# Side-chain preferences of a minibinder against ribosomal protein bS6

A tryptophan on a β-strand was the most distinctive residue of the site modelled on the target, small ribosomal subunit protein bS6. Variants of a 76-residue helical minibinder were ranked against this site, each compared with the best design so far, the incumbent. All structures and outcomes were computed predictions, and none was tested experimentally.

Target sequence: MTRYEVIMILDPALTEDGVEAGIGGVREIVVKKGGQVLEVQKWGKKRLAYEVKKRREGQYVLMKVEGMGGVVADLDRHFRITEAVLKGTVVRAEEPRRGRFKAKSHATLEGSTVTTTQEVGDGEFQ

Starting binder sequence: SEEEEIESVKRIIERLLRLVEGYERRDPKYRRRVNELKREFEEAKSKGLEAYKEVFIKLILFYLAIRADVAADANQ

Structure prediction before any mutation:
């Protein structure tokens, strides 16, 4: 399972129920692929730095999800065909997949010390 | 918590900055905007969560604009 950040800019005219439906559509796709939604942040209506689909505002929703690699393609397709989504994108989260811990400065741990340590960087981006 | 939310937003900003820096290295026309956004990100560290959100909003729209620009050039 890999973690992803899902960023949606939704139609500013959507009601609260419309925003929840947008979140639900993403959740359904993620769950159908065997993943889960870890976090949802609704930032509300924000001004856009440039016009998107004739709008100068959008409702921002960020979701942290966990899923298999095919989930990205499914979400990208969903964004293209869903009119309520002005823009959407999926970015792989940069979290260590090895080492379940981490915080060396905190640690001081005993021996375990080092696992191969700062092995971040081997992640792949699509 | 607000601190967890800040860390979450910072991580995605850092990821997006690396992506746009990749494009900047291939095409210097993005450099001025990349540098402005990096400066705004540094300034957000003394201002708090809403400043990070504003940087994120600018950065994601810039990233998507770059991708559209690159896609259009590939169709030339």
């Amino acid at each position: 399972m890999t973690r992803y950040e899902v960023i949606m800019i939704l139609d500013p005219a959507l009601t609260e129920d419309g925003v929840e439906a947008g979140i639900g559509g993403v959740r359904e796709i993620v769950v159908k692929k065997g993943g889960q939604v870890l976090e949802v942040q609704k930032w509300g209506k924000k001004r856009l730095a440039y016009e998107v689909k004739k709008r100068r505002e959008g409702q921002y929703v960020l979701m942290k999800v966990e899923g298999m690699g095919g989930v990205v393609a499914d979400l990208d397709r969903h964004f293209r065909i869903t009119e309520a989504v002005l823009k959407g994108t999926v970015v792989r989260a940069e979290e260590p997949r090895r080492g379940r811990f981490k915080a060396k400065s905190h640690a001081t741990l005993e021996g375990s010390t080092v696992t191969t340590t700062q092995e971040v960087g081997d992640g792949e981006f699509q | 918590s607000e601190e967890e939310e800040i860390e979450s937003v910072k991580r995605i900003i850092e990821r997006l900055l690396r992506l746009v820096e990749g494009y900047e290295r291939r095409d210097p026309k993005y450099r001025r905007r990349v540098n402005e956004l990096k400066r705004e990100f540094e300034e957000a560290k003394s201002k708090g969560l809403e400043a990070y959100k504003e940087v994120f909003i600018k950065l994601i729209l810039f990233y998507l604009a770059i991708r559209a620009d690159v896609a259009a050039d590939a169709n030339q």

At the start, binder helix 3 lay across the target's sheet, touching W43, I7, Y60, L62, K87 and T89, and reached the target loop from L48 to Y50. Helix 1 met target W43, E5, V91 and E94.

## 1. K53Y

K53Y replaced a helix 3 lysine that rested against target W43. Relative to the starting design, predicted binding was far worse. The variant could not be placed reliably on the target, so no contacts were available to explain the loss.

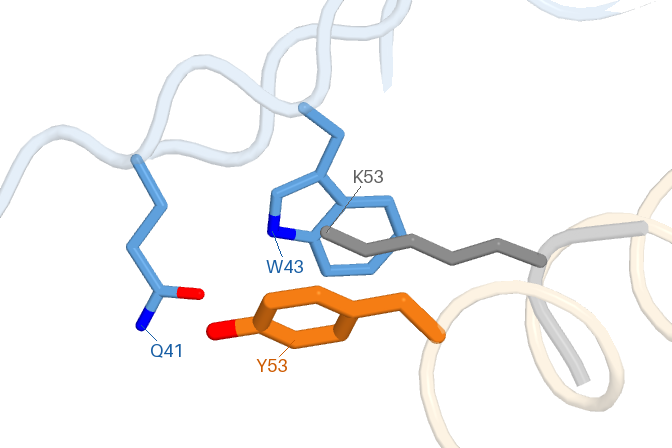
Binder mutation K53Y, with the old side chain in gray, the new one in orange, and target Q41 and W43 in blue. These views use one predicted model apiece and draw its polar contacts as dashes; the text goes by what most predictions agree on, which may be fewer bonds.

## 2. L64F

L64F enlarged a helix 3 leucine that touched target K87 and T89. This variant was predicted to be a far stronger binder than the starting design and became the incumbent. The phenylalanine kept both neighbours and also reached target G88. Glycine leaves a strand's backbone uncovered, and a flat ring probably filled that space well. The gain came although binder R15 parted from target E94 and binder L61 lost its backbone hydrogen bond to target Y50.

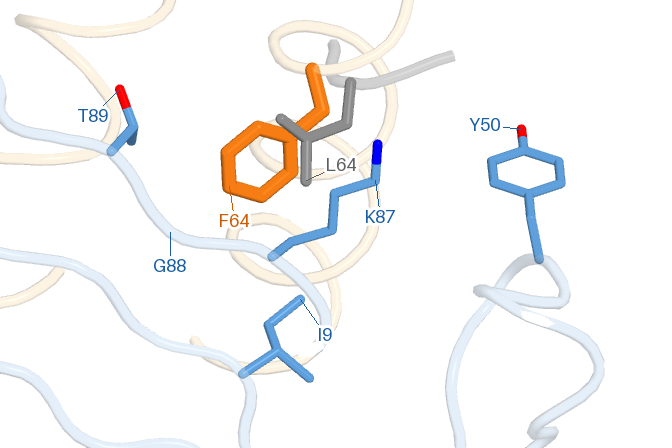
L64F beside target I9, Y50, K87, G88 and T89.

## 3. F64I

F64I exchanged the ring over target K87, G88 and T89 for a β-branched side chain. After this mutation, computed affinity was much lower. Isoleucine missed G88, and binder F56 left target L62. New contacts from binder I60 and L61 did not compensate, suggesting that position 64 needed shape and reach as well as hydrophobicity.

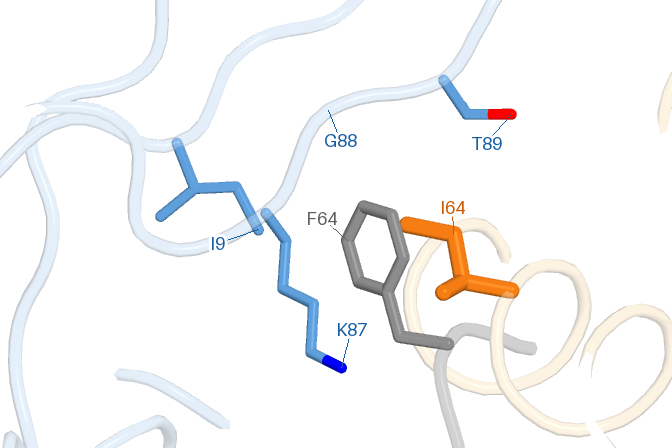
F64I with target I9, K87, G88 and T89.

## 4. R18K+F64K

R18K+F64K put lysines in place of a helix 1 arginine that grazed target E94 and the phenylalanine covering target K87 to T89. Modelled binding strength seemed far below the incumbent's, and no dependable pose emerged. A positive charge beside target K87 was a plausible cause, but the two mutations were not tested separately.

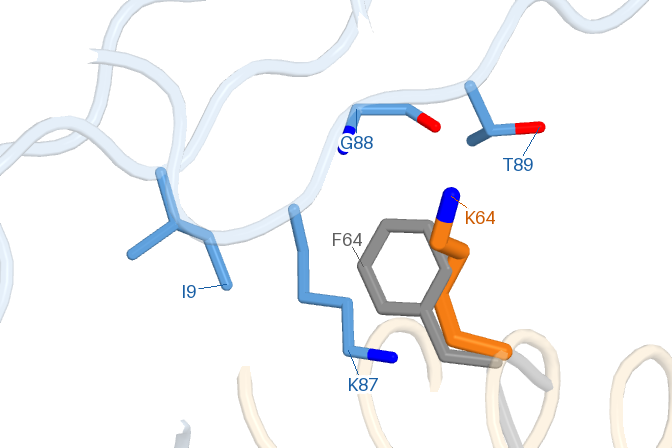
F64K near target I9, K87, G88 and T89, with the variant superimposed on the earlier design's pose.

## 5. F64Y

F64Y added a hydroxyl to the ring lying on target K87, G88 and T89. Once it was made, the predicted interaction was severely undermined. The binder moved, the tyrosine lost G88, and binder R67 no longer hydrogen-bonded to target T89. The space that suited phenylalanine apparently could not accommodate a longer, polar tip.

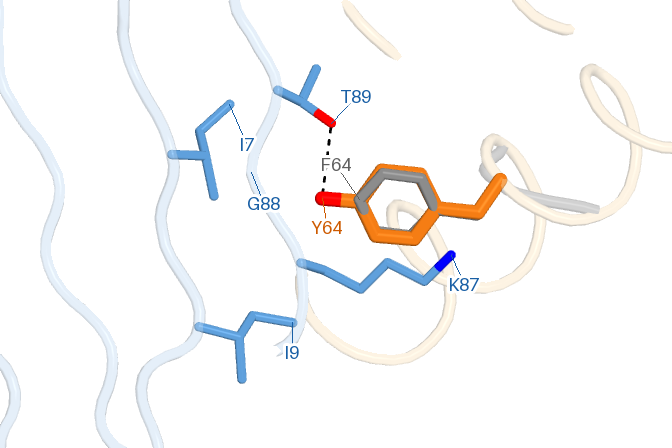
F64Y near target I7, I9, K87, G88 and T89, with the old binder superimposed on the new pose.

## 6. R11K+R15Y

R11K+R15Y altered helix 1, where R11 brushed target P96 and R15 hydrogen-bonded to the backbone of target R92. With both mutations in the binder, expected affinity fell sharply. Binder K11 found no lasting partner, while Y15 lay against target V91 and R92 without the hydrogen bond. The pose changed, and binder R67 lost its bond to target T89. These polar losses may have mattered, although neither mutation was isolated here.

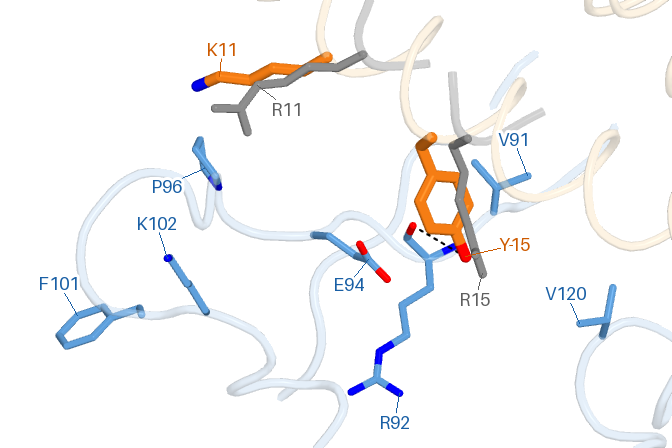
R11K+R15Y with nearby target residues including V91, R92, E94 and P96.

## 7. F56Y+I57Q

F56Y+I57Q made the middle of helix 3 more polar. Binder F56 had nestled among target I7, W43, Y60 and L62, and binder I57 against target K46 and Y60. The prediction was far worse than for the incumbent, with no trustworthy binding geometry. Burying polar groups on this largely hydrophobic patch was probably costly, but either mutation could have been responsible.

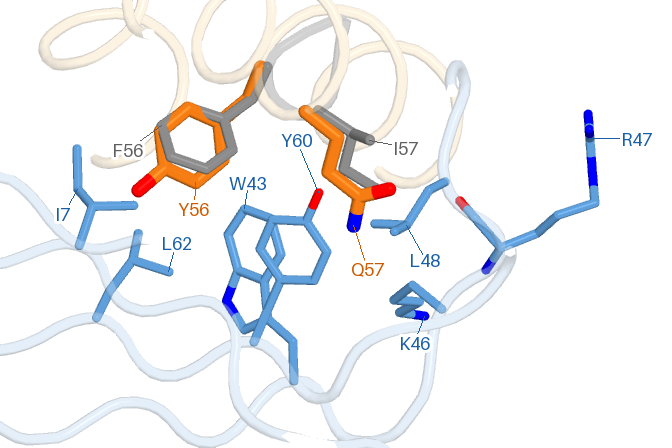
F56Y+I57Q near target I7, W43, K46, Y60 and L62, with the variant overlaid on the earlier design's pose.

## 8. E7K+F64Y

E7K+F64Y reversed a helix 1 charge that had no steady target partner and again placed tyrosine at the position facing target K87, G88 and T89. The variant was modelled as a much weaker binder than the incumbent. Binder K7 stayed unengaged. In a shifted pose, Y64 hydrogen-bonded to target T89, but its G88 contact and binder R67's bond to T89 were gone. Given variant 5, the tyrosine alone could have accounted for the loss.

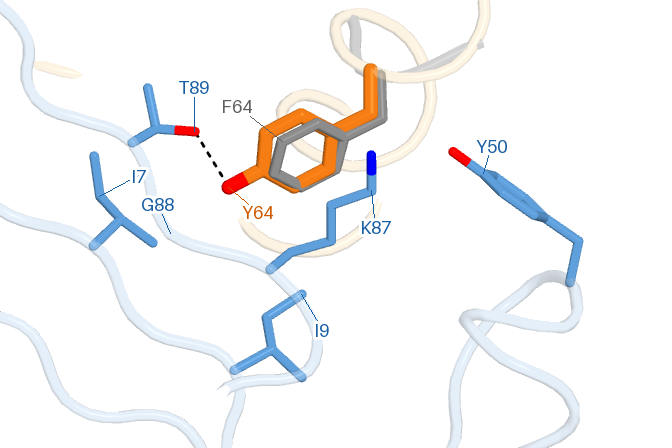
F64Y near target I9, Y50, K87, G88 and T89, with the old binder overlaid on the new pose.

## 9. F56I+K58Y

F56I+K58Y replaced the helix 3 ring that touched target I7, W43, Y60 and L62, and a lysine beside target A49. Afterwards, predicted affinity was far lower. The binder shifted, with Y58 still on target A49 but I56 retaining only target W43. Reduced coverage of the hydrophobic sheet was a likely contributor, though the effect of K58Y remained unresolved.

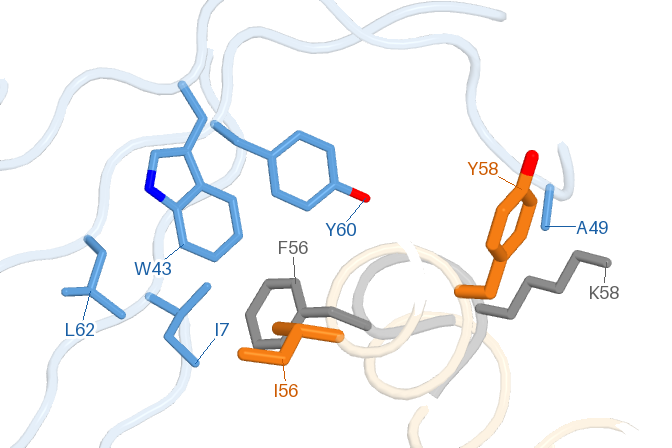
F56I+K58Y with target I7, W43, A49, Y60 and L62.

## 10. K53Y

K53Y again replaced the lysine against target W43, this time in the incumbent carrying L64F. Computed binding strength seemed lower than the incumbent's. The tyrosine touched target W43 and K46, and binder R15 gained a salt bridge to target E5. However, the altered pose separated binder I12 from target E5 and binder F56 from target L62. The rigid ring may have displaced packing that a flexible lysine allowed.

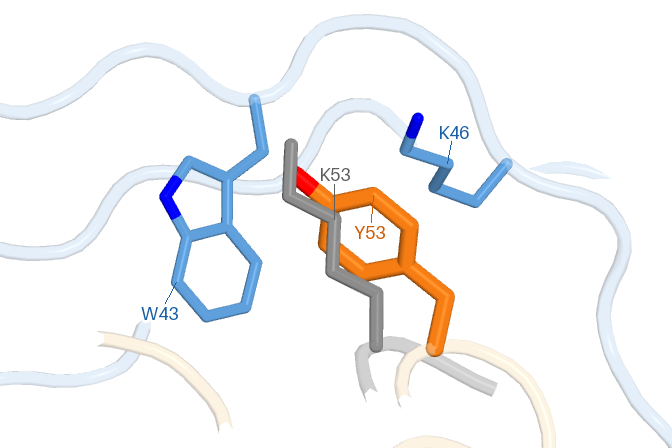
K53Y beside target W43 and K46.

## 11. F64D

F64D substituted a short acid for the ring on target K87, G88 and T89. This greatly weakened the modelled interaction. Aspartate formed a salt bridge with K87 but gave up G88 and T89, and binder R67 lost its hydrogen bond. Pairing charges appeared to be a poor exchange for nonpolar coverage of the strand.

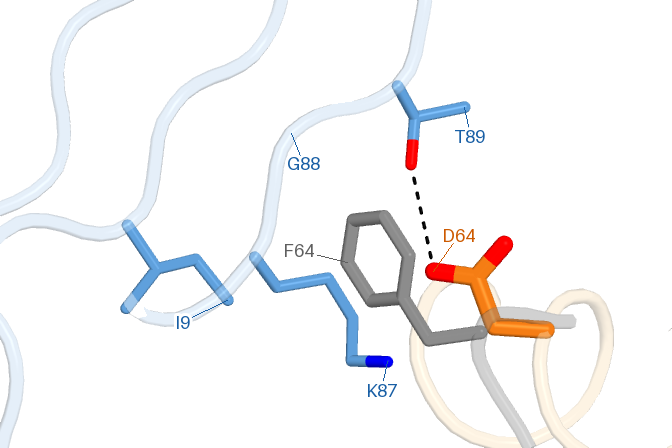
F64D with target I9, K87, G88 and T89.

## 12. A65F

A65F enlarged a helix 3 alanine that made no persistent target contact in the incumbent. With phenylalanine there, predicted affinity rose, and L64F+A65F became the incumbent. The new ring only skimmed target Y50, but the pose adjusted, restoring binder R15's salt bridge to target E94 and binder L61's backbone hydrogen bond to Y50. The benefit may therefore have been largely indirect.

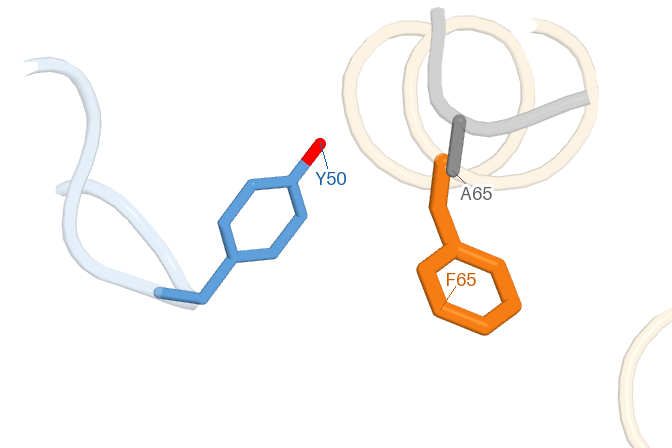
A65F beside target Y50.

## 13. S8E+I57W

S8E+I57W replaced a helix 1 serine hydrogen-bonded to target Q41 and the helix 3 isoleucine against target K46 and Y60. Compared with the incumbent, computed binding was far worse, and the binder's placement became uncertain. Tryptophan may have been too bulky for the isoleucine's space, but a penalty from the glutamate could not be excluded.

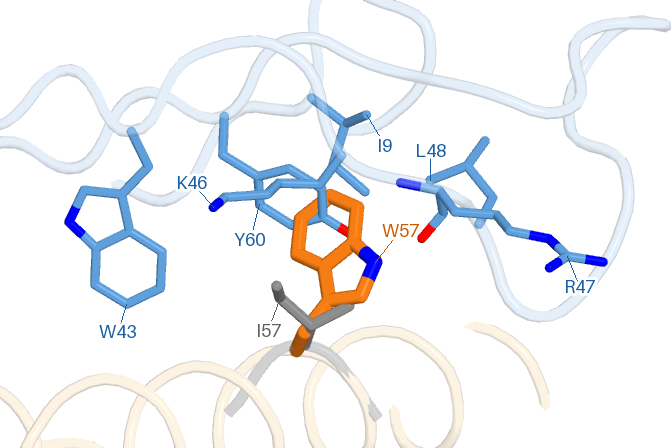
I57W near target W43, K46, L48 and Y60, with the variant superimposed on the earlier design's pose.

## 14. R15Y

R15Y removed an arginine that lay on target V91, hydrogen-bonded to the backbone of target R92 and paired with target E94. This variant was predicted to be a far weaker binder than the incumbent. Tyrosine kept only V91, and the pose moved binder L19 off that residue. Consistent with variant 6, arginine's long, charged side chain seemed to supply polar interactions that a ring could not replace.

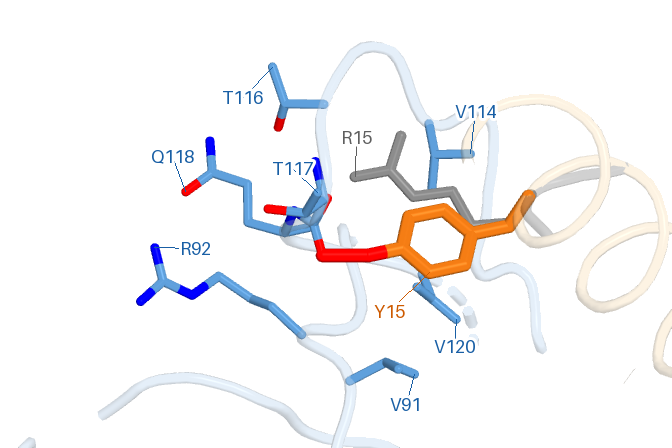
R15Y near target residues including V91 and R92, with the old binder superimposed on the new pose.

## 15. I12L+F56L

I12L+F56L placed leucines at a helix 1 position touching target E5 and the helix 3 position among target I7, W43, Y60 and L62. After these mutations, expected affinity was higher, and both were carried forward. Binder L56 retained only target W43, as I56 had in variant 9. Here, however, the shifted pose brought binder L12 onto target I7, binder I57 onto W43 and binder I60 onto target Y60, although binder S8 lost its bond to target Q41. Neighbours apparently took over the ring's packing, but neither mutation could be credited alone.

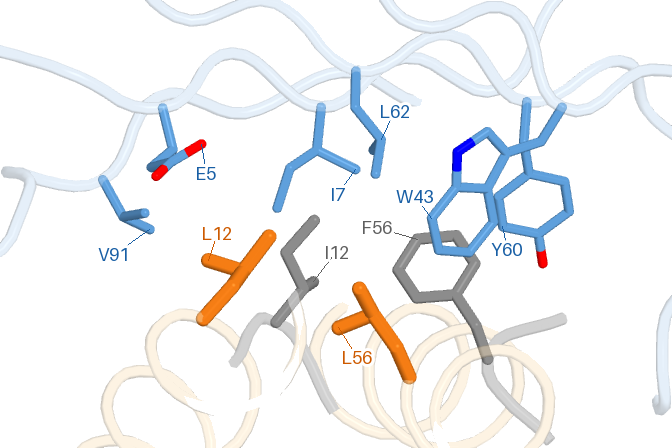
I12L+F56L with target E5, I7, W43, Y60, L62 and V91.

## 16. R33F

R33F changed a helix 2 arginine with no sustained target contact. Predicted binding strength seemed lower than the incumbent's. The pose moved, but phenylalanine also stayed clear of the target, so the contacts did not explain the decline.

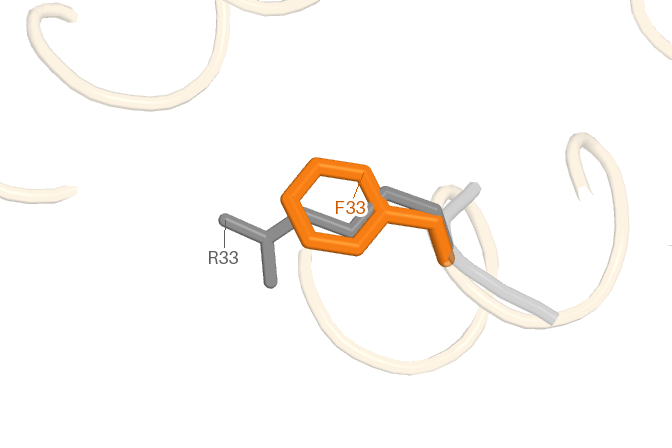
R33F, with the old binder overlaid on the new pose and no target residue near enough to draw.

## 17. D73A

D73A removed a charge near the end of helix 3 that had no stable target partner. The computed interaction was roughly preserved, and the incumbent was retained. Although the pose shifted, alanine likewise made no lasting contact, suggesting that this side chain contributed little to the interface.

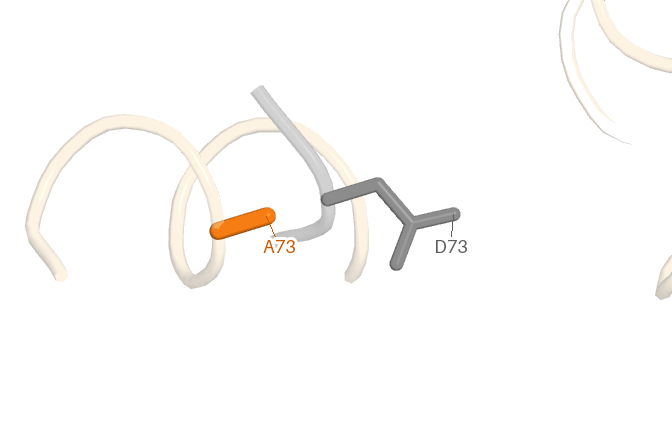
D73A, with no target residue near enough to draw.

## The best design and the preferences of the site

The best design carried I12L+F56L+L64F+A65F. It was predicted to bind far better than the start, and its interface was modelled with confidence.

Final binder sequence: SEEEEIESVKRLIERLLRLVEGYERRDPKYRRRVNELKREFEEAKSKGLEAYKEVLIKLILFYFFIRADVAADANQ

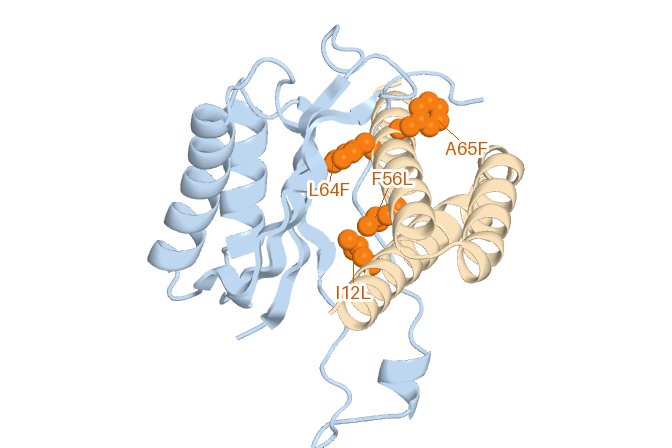
The whole final complex, with the target in pale blue, the binder in pale orange and side chains differing from the start as orange spheres.

The predictions most clearly favored phenylalanine at binder position 64, which finally covered target I9, K87, G88 and T89. Leucine, isoleucine, tyrosine and aspartate all fared far worse there, as did lysine in a double mutant. Nearby, the favored design held the target's Y50 loop with L61 and F65, and hydrogen-bonded to target T89 through R67.

Over target I7, W43 and Y60, the predictions favored medium-sized hydrophobic side chains sharing the surface: binder V9, L12, L16, L56, I57 and I60, with L12 and L56 supported only as a pair. At the margins they preferred long, flexible, charged residues to tyrosine, namely binder K53 beside target W43 and binder R15 by the target's R92 backbone.

The predictions argued against trading the ring at position 64 for a salt bridge, and against assuming that a position outside the interface, such as 33, could be changed freely. More tentatively, because the evidence came from double mutants, they disfavored polar groups at binder positions 56 and 57, isoleucine at 56 and tryptophan at 57.